# Antibody mutations at a helical site on HypA

An arginine projects from a helix of the Corynebacterium hydrogenase maturation factor HypA, and both the heavy chain (HC) and light chain (LC) of the starting antibody Fv reach it. Aromatic side chains flank it, and an acidic stretch lies nearby. All structures and outcomes here are computed predictions, with no binding measured.

Target sequence: MASNLPIRVGDVHEVALATQLAAVVKRAAQGRPVARINVEIGALRQVVPASLHYAWRFVSRETSLEDSELALEFLPCIIRCDCGFEGGMNGEYSVLCPECGRPGTVIQGEEFRVIDIEVLRSR

Starting Fv: VH: EVQLVQSGAEVKKPGSSVKVSCKASGGTLSNYGLSWVRQAPGQGLEWMGVIFVSPGFTNYAQKFQGRVTITADESTSTAYMELSSLRSEDTAVYYCAREKPGFLGFGYWGQGTLVTVSS VL: NFMLTQPHSVSESPGKTVTISCTRSSIEFDIYFVQWYQQRPGSAPTTVIFESKKRPSGVPDRFSGSIDSSSNSASLTISGLKTEDEADYYCQSPDISAEVDVFGGGTKLTVL

Here is the predicted structure of the unmutated complex.
């Protein structure tokens, strides 16, 4: 077994996300070189932006995705509660309704998806 | 191509605050880390902190924690660094620096803003 | 945080080759991405090497970067030295666990 050097890219979470992202993008690109990847990430994913960008450079190095730009859009957590509350959470990772204290239904904040990719066409 | 243009030189008294601006042209601030780096006369580069406008993430070097605030106005593509409780050792050139798409590190640098703290 | 250590100064004659080292204080096997910046007097820094070995467009190919993982260090090599290469040179790498960026202390290159 020979593994490349483990990286101190925060923790395993961001490396795992970057690895999943690379697999999705490679499948979508069908071998075409990729210039830009637009990604939505929900707040409940607890991603540190610098750590994910670093993980992306590590995972994409020496692959068809090298030099691609990773463009991240972070979406806030929004819950809906049976009491009638619907709204965003104030930077907290709580899903408890601020009005009644019961757990709300998460209607935004769990996203991790590629919205689109931009491929290079001058080949 | 992105250009970072900073506000002009300032002279400040000890105990006051300074707010330096950094305007990006030819690009956006929202998806890129923008850092502030200072350099005292005859000294090296010293990282102060970073902002990612989306999702509003900031982090500061421990040395400046509690005295520095980095903010941004996405509608004007302008970032700000405010340093409070100024002392003479805060005399320095203050740079903004931003990631370049597709790689780590500071691909774009502002021209620098001299802040002089003197009585 | 880790520290990045550079020699304080180096000097060499025009046409020769110089190497500037950047050593991380931690000897873990994980390798960091290292950037190199050139700063001429009175000017903002500019990138000459990023991600340890890559050269931005417009930077002469006489600038090169390398990694020595056995000594946990990176190096900037400038061949065919010219008088305009006289500048201060800084290495930099992110400390991801602390969520900060770290600069080396800088190296003054004198071209004699």
């Amino acid at each position: 077994m020979a593994s490349n050097l483990p990286i101190r890219v925060g923790d395993v979470h961001e490396v795992a996300l970057a690895t999943q992202l690379a697999a999705v993008v490679k499948r979508a690109a069908q071998g075409r070189p990729v210039a830009r990847i637009n990604v939505e990430i929900g707040a409940l994913r607890q991603v540190v932006p610098a750590s994910l960008h670093y993980a992306w450079r590590f995972v994409s190095r020496e692959t068809s995705l090298e030099d691609s730009e990773l463009a991240l859009e972070f979406l806030p957590c929004i819950i809906r509660c049976d009491c009638g509350f619907e709204g965003g959470m104030n930077g907290e990772y709580s899903v408890l309704c601020p009005e009644c204290g019961r757990p709300g239904t998460v209607i935004q904040g769990e996203e991790f998806r590629v919205i689109d990719i931009e491929v290079l066409r001058s080949r | 191509e992105v250009q970072l243009v900073q506000s002009g030189a300032e002279v400040k008294k000890p105990g006051s605050s300074v707010k330096v601006s950094c305007k990006a042209s030819g690009g956006t601030l929202s998806n890129y880390g923008l850092s502030w780096v200072r350099q005292a006369p005859g000294q090296g580069l010293e990282w102060m902190g970073v902002i990612f406008v989306s999702p509003g993430f900031t982090n500061y070097a421990q040395k400046f924690q509690g005295r520095v605030t980095i903010t941004a106005d996405e509608s004007t593509s302008t970032a700000y660094m405010e340093l409070s409780s100024l002392r003479s050792e805060d005399t320095a050139v203050y740079y903004c620096a931003r990631e370049k798409p597709g790689f780590l590190g500071f691909g774009y640098w502002g021209q620098g803003t001299l802040v002089t703290v003197s009585s | 945080n880790f520290m990045l250590t550079q020699p304080h100064s180096v000097s060499e004659s025009p046409g020769k080759t110089v190497t500037i080292s950047c050593t991380r204080s931690s000897i873990e096997f994980d390798i960091y991405f290292v950037q190199w910046y050139q700063q001429r007097p009175g000017s903002a820094p500019t990138t000459v090497i990023f991600e340890s070995k890559k050269r931005p467009s417009g930077v002469p190919d006489r600038f090169s970067g390398s990694i020595d993982s056995s000594s946990n260090s990176a190096s900037l090599t400038i061949s065919g030295l010219k008088t305009e290469d006289e500048a201060d040179y800084y290495c930099q790498s992110p400390d991801i666990s602390a969520e900060v960026d770290v600069f080396g202390g800088g190296t003054k290159l004198t071209v004699l």

Numbering is sequential along each chain. Antibody residues carry HC or LC, and unprefixed residues, such as that arginine, Arg57, belong to HypA. Each mutant is built from and compared with the incumbent, the best design up to that point.

## LC E51W

LC E51W, in CDR-L2, is predicted to destabilize the complex severely. LC Glu51 forms a salt bridge with Arg57, despite lying near the similarly charged Glu66, whereas the mutant cannot be placed reliably. Added bulk, lost charge or both could be responsible.

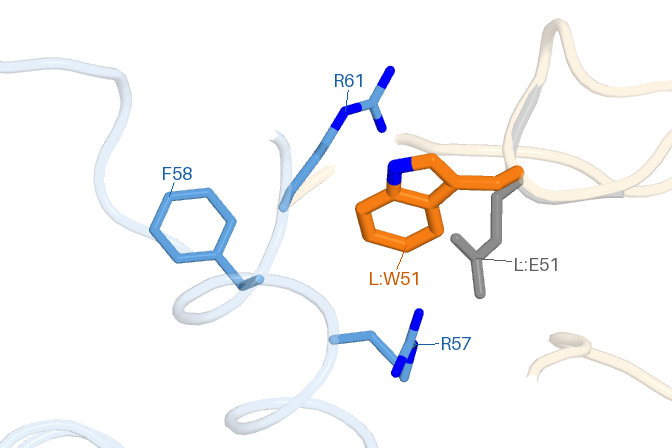
LC E51W overlaid on the earlier pose, with the old side chain gray, the new one orange, and target residues Arg57, Phe58 and Arg61 blue. Each close-up shows one of several predicted models, with close polar atoms joined by dashes; a bond that most other predictions lack is treated as absent in the text.

## LC Y32W

With LC Y32W in CDR-L1, predicted binding is much weaker. LC Tyr32 has no consistent target contact, and the mutant has no dependable binding mode, so the contacts leave this result unexplained.

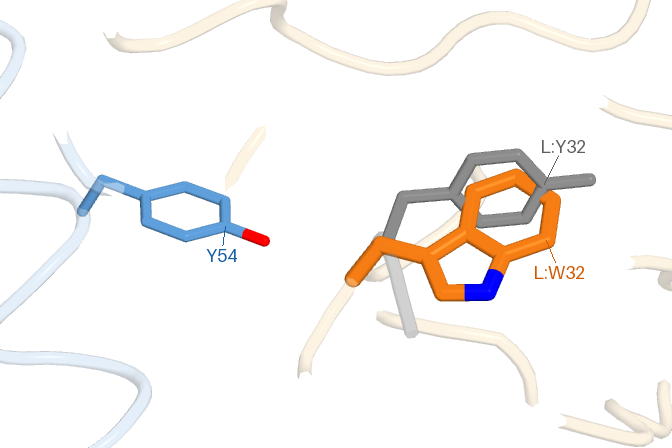
LC Y32W overlaid on the earlier pose, near Tyr54.

## HC L104H

The CDR-H3 mutant HC L104H ranks far worse. HC Leu104 rests against Tyr54 and Arg57; with histidine, the modelled arrangement becomes uncertain. A polar ring probably suits the tyrosine ring and the arginine's aliphatic stem less well than leucine does.

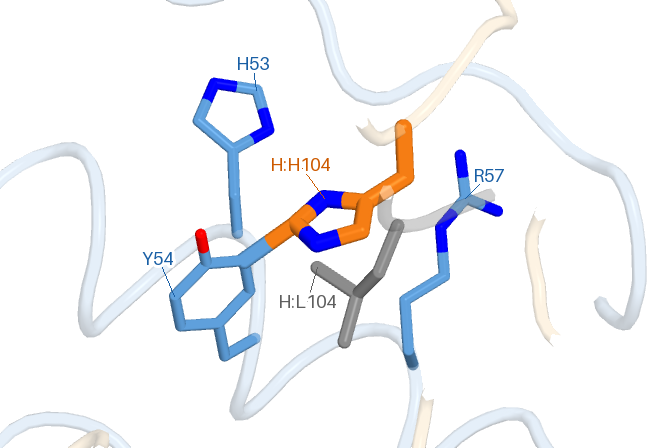
HC L104H beside His53, Tyr54 and Arg57.

## HC Y32F and LC F33H

Together, HC Y32F and LC F33H are expected to hurt greatly. In CDR-H1, HC Tyr32 touches and hydrogen-bonds to Glu69, while LC Phe33 in CDR-L1 lies against Tyr54, Arg57, Phe58 and Arg61. The mutant, which yields no trustworthy pose, lacks a hydroxyl at the first site and has a more polar ring at the second. The effects cannot be separated.

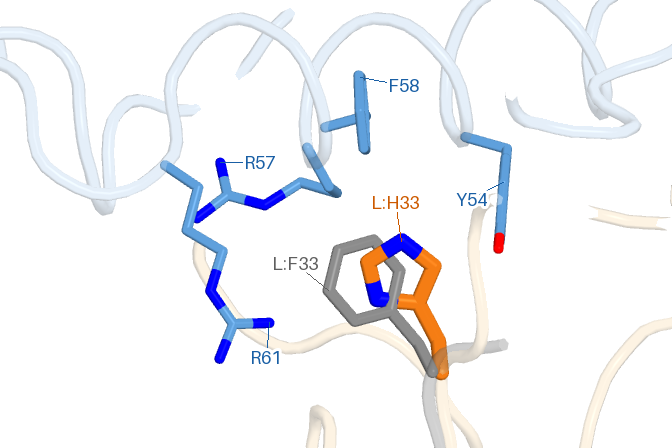
LC F33H overlaid on the earlier pose, with Tyr54, Arg57, Phe58 and Arg61.

## HC F52W

HC F52W, in CDR-H2, increases predicted affinity and replaces the starting design as the incumbent. Tryptophan meets Pro49, Ala50 and His53 just as phenylalanine does, and its larger ring may cover them more fully. Elsewhere, LC Phe29 gains contact with Arg8, and HC Tyr32 loses its packing against Glu69.

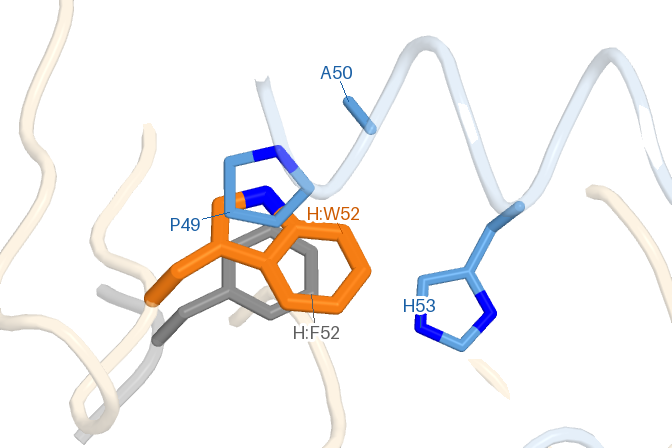
HC F52W with Pro49, Ala50 and His53.

## HC F103Y

Adding HC F103Y in CDR-H3 is predicted to stabilize the complex, and the mutation is kept. The phenylalanine has no persistent target contact, and the tyrosine only grazes Arg57. Meanwhile, HC Phe57 loses its packing against Val48 and Pro49, and the salt bridge from LC Glu51 to Arg57 disappears. These changes do not readily explain the gain, but they suggest that the bridge is dispensable.

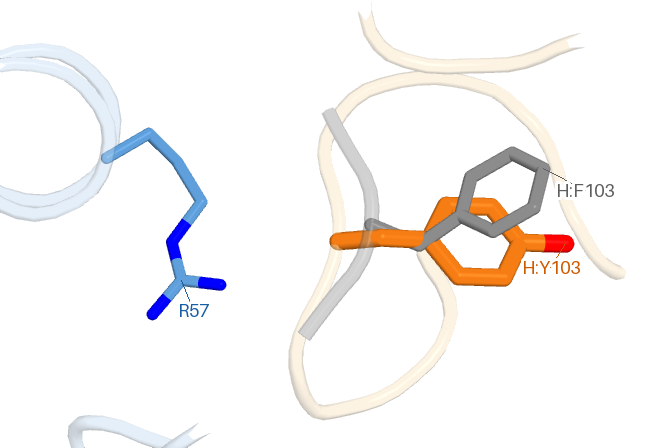
HC F103Y next to Arg57.

## HC P55L

For HC P55L in CDR-H2, predicted affinity decreases sharply. HC Pro55 sits against Pro49 and Phe74, but the leucine mutant finds no well-defined placement. Leucine is also nonpolar, so proline's compact shape or its restraint on the backbone may be what matters.

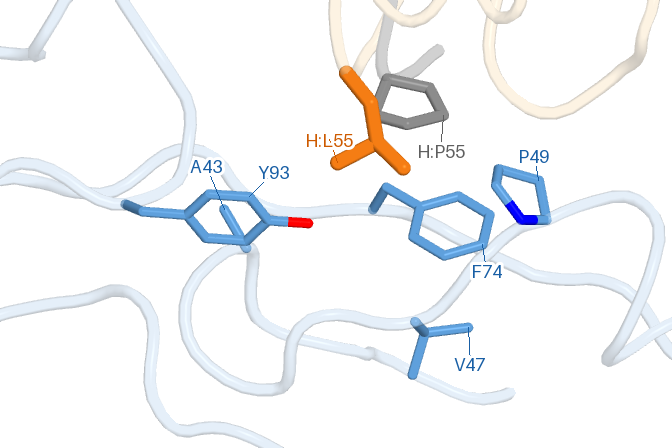
HC P55L among Ala43, Val47, Pro49, Phe74 and Tyr93.

## LC I27R

LC I27R, in CDR-L1, ranks about level with the incumbent and is not retained. Neither side chain engages HypA consistently. Elsewhere, HC Phe57 regains Pro49, LC Glu51 trades packing against Arg57 for a salt bridge, and LC Ser97 loses its hydrogen bond and packing with Arg8, to little net effect.

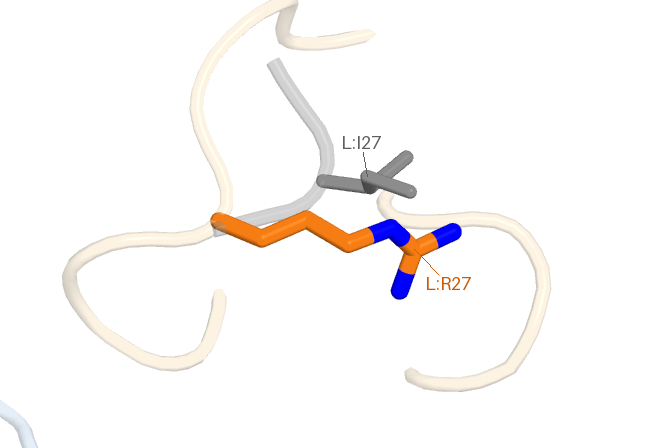
LC I27R, with no target residue near enough to draw.

## HC P55V

HC P55V ranks far worse. Valine preserves the proline's contacts with Pro49 and Phe74. LC Ser97 lets go of Arg8, but that also happens without penalty in LC I27R, so the contacts offer little explanation. Together with the leucine result, this suggests that proline's ring helps shape CDR-H2.

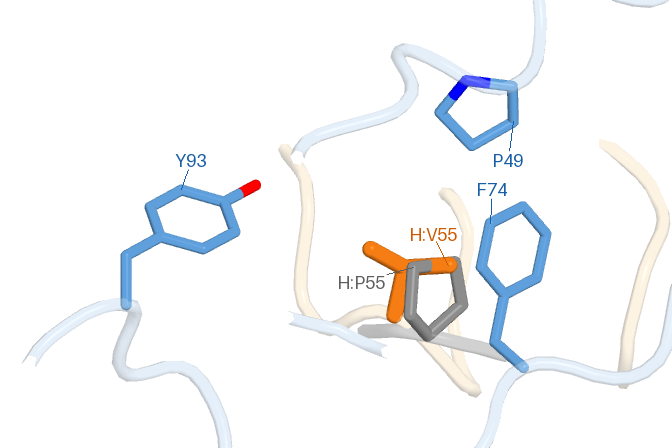
HC P55V with Pro49, Phe74 and Tyr93.

## HC L104G

HC L104G is expected to hurt badly. Removing the side chain ends its contacts with Tyr54 and Arg57. Packing is also lost between LC Phe29 and Arg8, LC Tyr32 and Phe58, and LC Phe33 and Arg61. The leucine appears to supply a nonpolar fit against the helix that neither glycine nor histidine replaces.

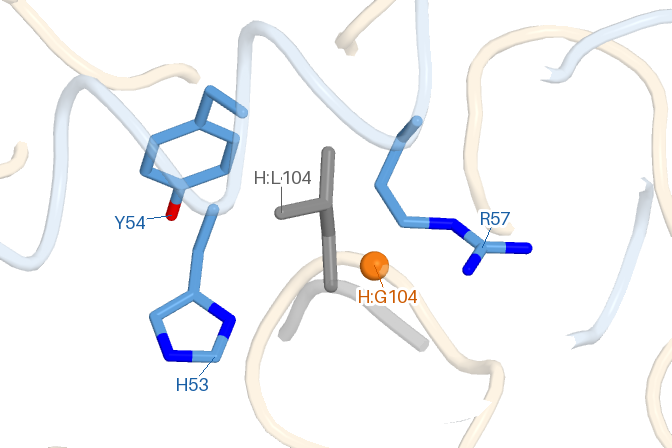
HC L104G beside His53, Tyr54 and Arg57.

## LC F29W

With LC F29W in CDR-L1, predicted binding is essentially unchanged, and the incumbent stands. Phenylalanine here contacts Leu5, Ile7 and Arg8, whereas tryptophan contacts Pro6 and Arg8. LC Tyr32 also loses Phe58, and LC Glu51 comes close to Glu66. The larger ring seems to rearrange contacts along this target loop without improving them.

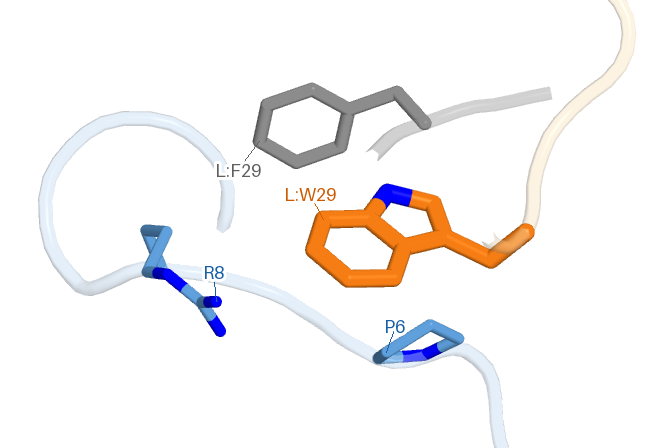
LC F29W near Pro6 and Arg8, with the old binder overlaid on the new pose.

## HC F57Y and LC I31D

The double mutant HC F57Y and LC I31D ranks better and becomes the incumbent. In CDR-H2, either ring at HC position 57 merely brushes Val48. In CDR-L1, LC Ile31 lacks a steady partner on HypA, but LC Asp31 forms a salt bridge with Arg61 and lies against Pro6 and Phe58.

LC Lys54 also no longer sits near the like charge of Arg57, while packing is lost between LC Tyr32 and Phe58 and between LC Ser97 and Arg8. The new charge pair is a plausible contributor, although neither mutation is tested alone.

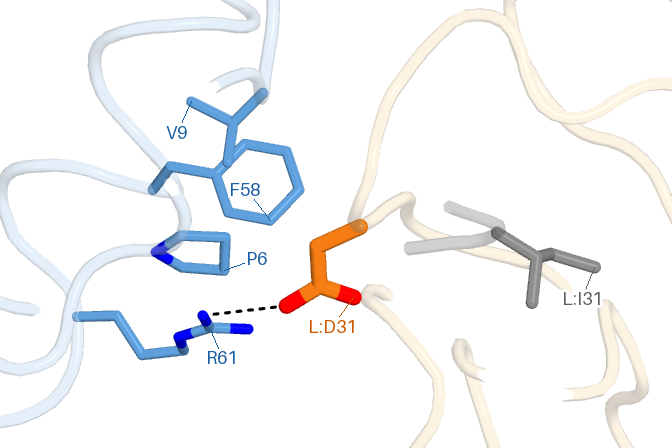
LC I31D with Pro6, Val9, Phe58 and Arg61, the old binder overlaid on the new pose.

## LC F29V

LC F29V leaves predicted affinity about the same and is not carried forward. In the current incumbent, LC Phe29 lies along Arg8, Val9 and Gly10. Valine makes no lasting contact, which implies that this packing contributes little.

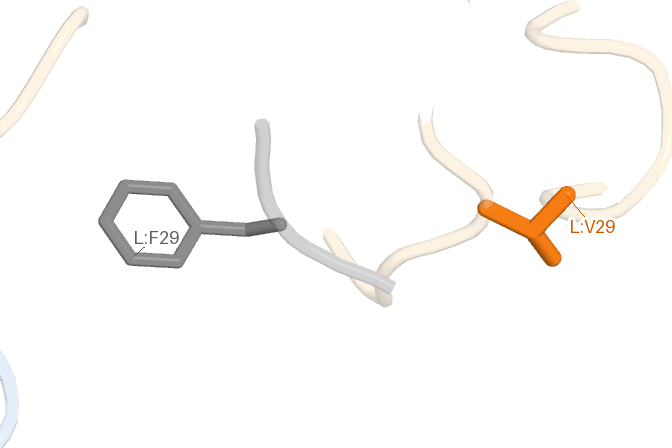
LC F29V, with the old binder overlaid on the new pose and no target residue in drawing range.

## LC F33L

With LC F33L, predicted binding is weaker, so the phenylalanine stays. Leucine keeps the backbone hydrogen bond to Tyr54 and still touches Tyr54, Arg57 and Phe58, but no longer reaches Arg61. The aromatic ring probably spans this face of the helix better.

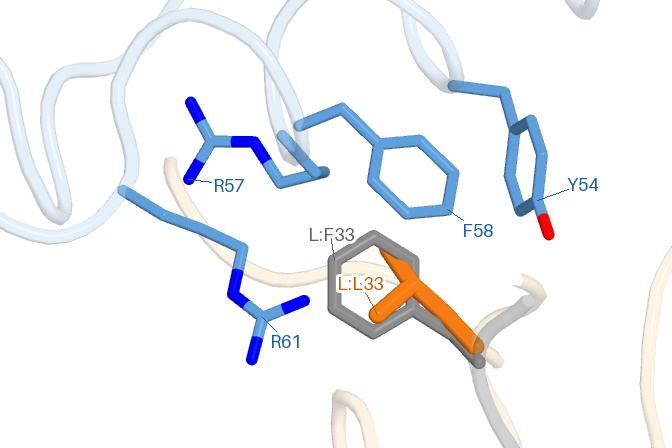
LC F33L against Tyr54, Arg57, Phe58 and Arg61.

## LC F29T

LC F29T is expected neither to help nor to hurt, and the incumbent remains. Like valine, threonine gives up the contacts with Arg8, Val9 and Gly10. The position appears to tolerate a small polar side chain as readily as a large aromatic one.

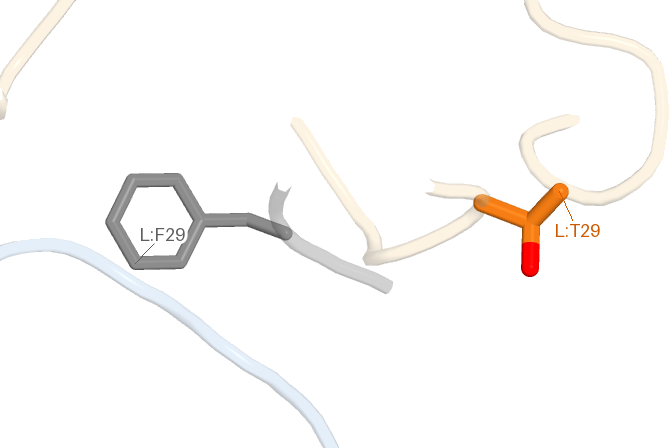
LC F29T, with the old binder overlaid on the new pose and no target residue close enough to show.

## HC F52W, HC F57Y, HC F103Y and LC I31D combined

The best design overall carries these four mutations. It ranks far better than the start, and its interface is predicted with confidence.

Final Fv: VH: EVQLVQSGAEVKKPGSSVKVSCKASGGTLSNYGLSWVRQAPGQGLEWMGVIWVSPGYTNYAQKFQGRVTITADESTSTAYMELSSLRSEDTAVYYCAREKPGYLGFGYWGQGTLVTVSS VL: NFMLTQPHSVSESPGKTVTISCTRSSIEFDDYFVQWYQQRPGSAPTTVIFESKKRPSGVPDRFSGSIDSSSNSASLTISGLKTEDEADYYCQSPDISAEVDVFGGGTKLTVL

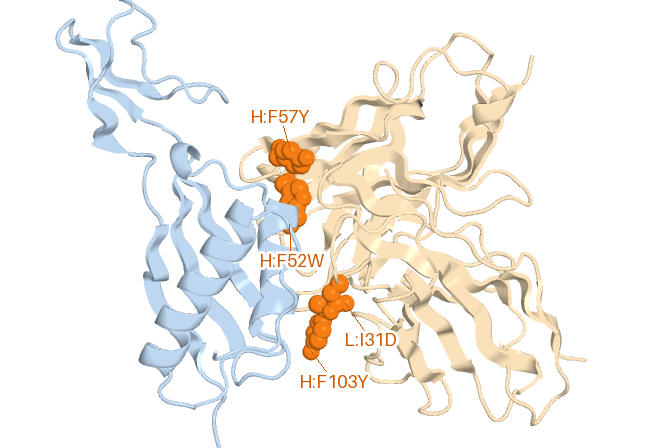
The final complex, with HypA pale blue, the Fv pale orange and side chains that differ from the start as orange spheres.

## What the predictions favor against HypA

The predictions favor nonpolar coverage of the target helix: HC Leu104 against Tyr54 and Arg57, and an aromatic LC Phe33 extending to Phe58 and Arg61. Toward the start of that helix, they prefer the broad ring of HC Trp52 over Pro49, Ala50 and His53, with a rigid HC Pro55 beside Pro49 and Phe74.

Polar contacts surround this core. LC Asp31 pairs with Arg61, LC Lys54 pairs with Glu66 and Asp67, HC Tyr32 hydrogen-bonds to Glu69, and the backbone of HC Gly102 hydrogen-bonds to Arg57, though none is tested in isolation. Tyrosine is preferred to phenylalanine at HC position 103, where it contacts Asp67 in the final model.

The predictions disfavor histidine or glycine at HC position 104, leucine or valine at HC position 55, tryptophan at LC position 32 or 51 and, less severely, leucine at LC position 33. The substitutions tried at LC positions 27 and 29 make little difference. Contact alone is therefore an imperfect guide: LC Phe29 touches HypA yet is replaceable, whereas LC Tyr32 starts with no steady contact and does not tolerate tryptophan.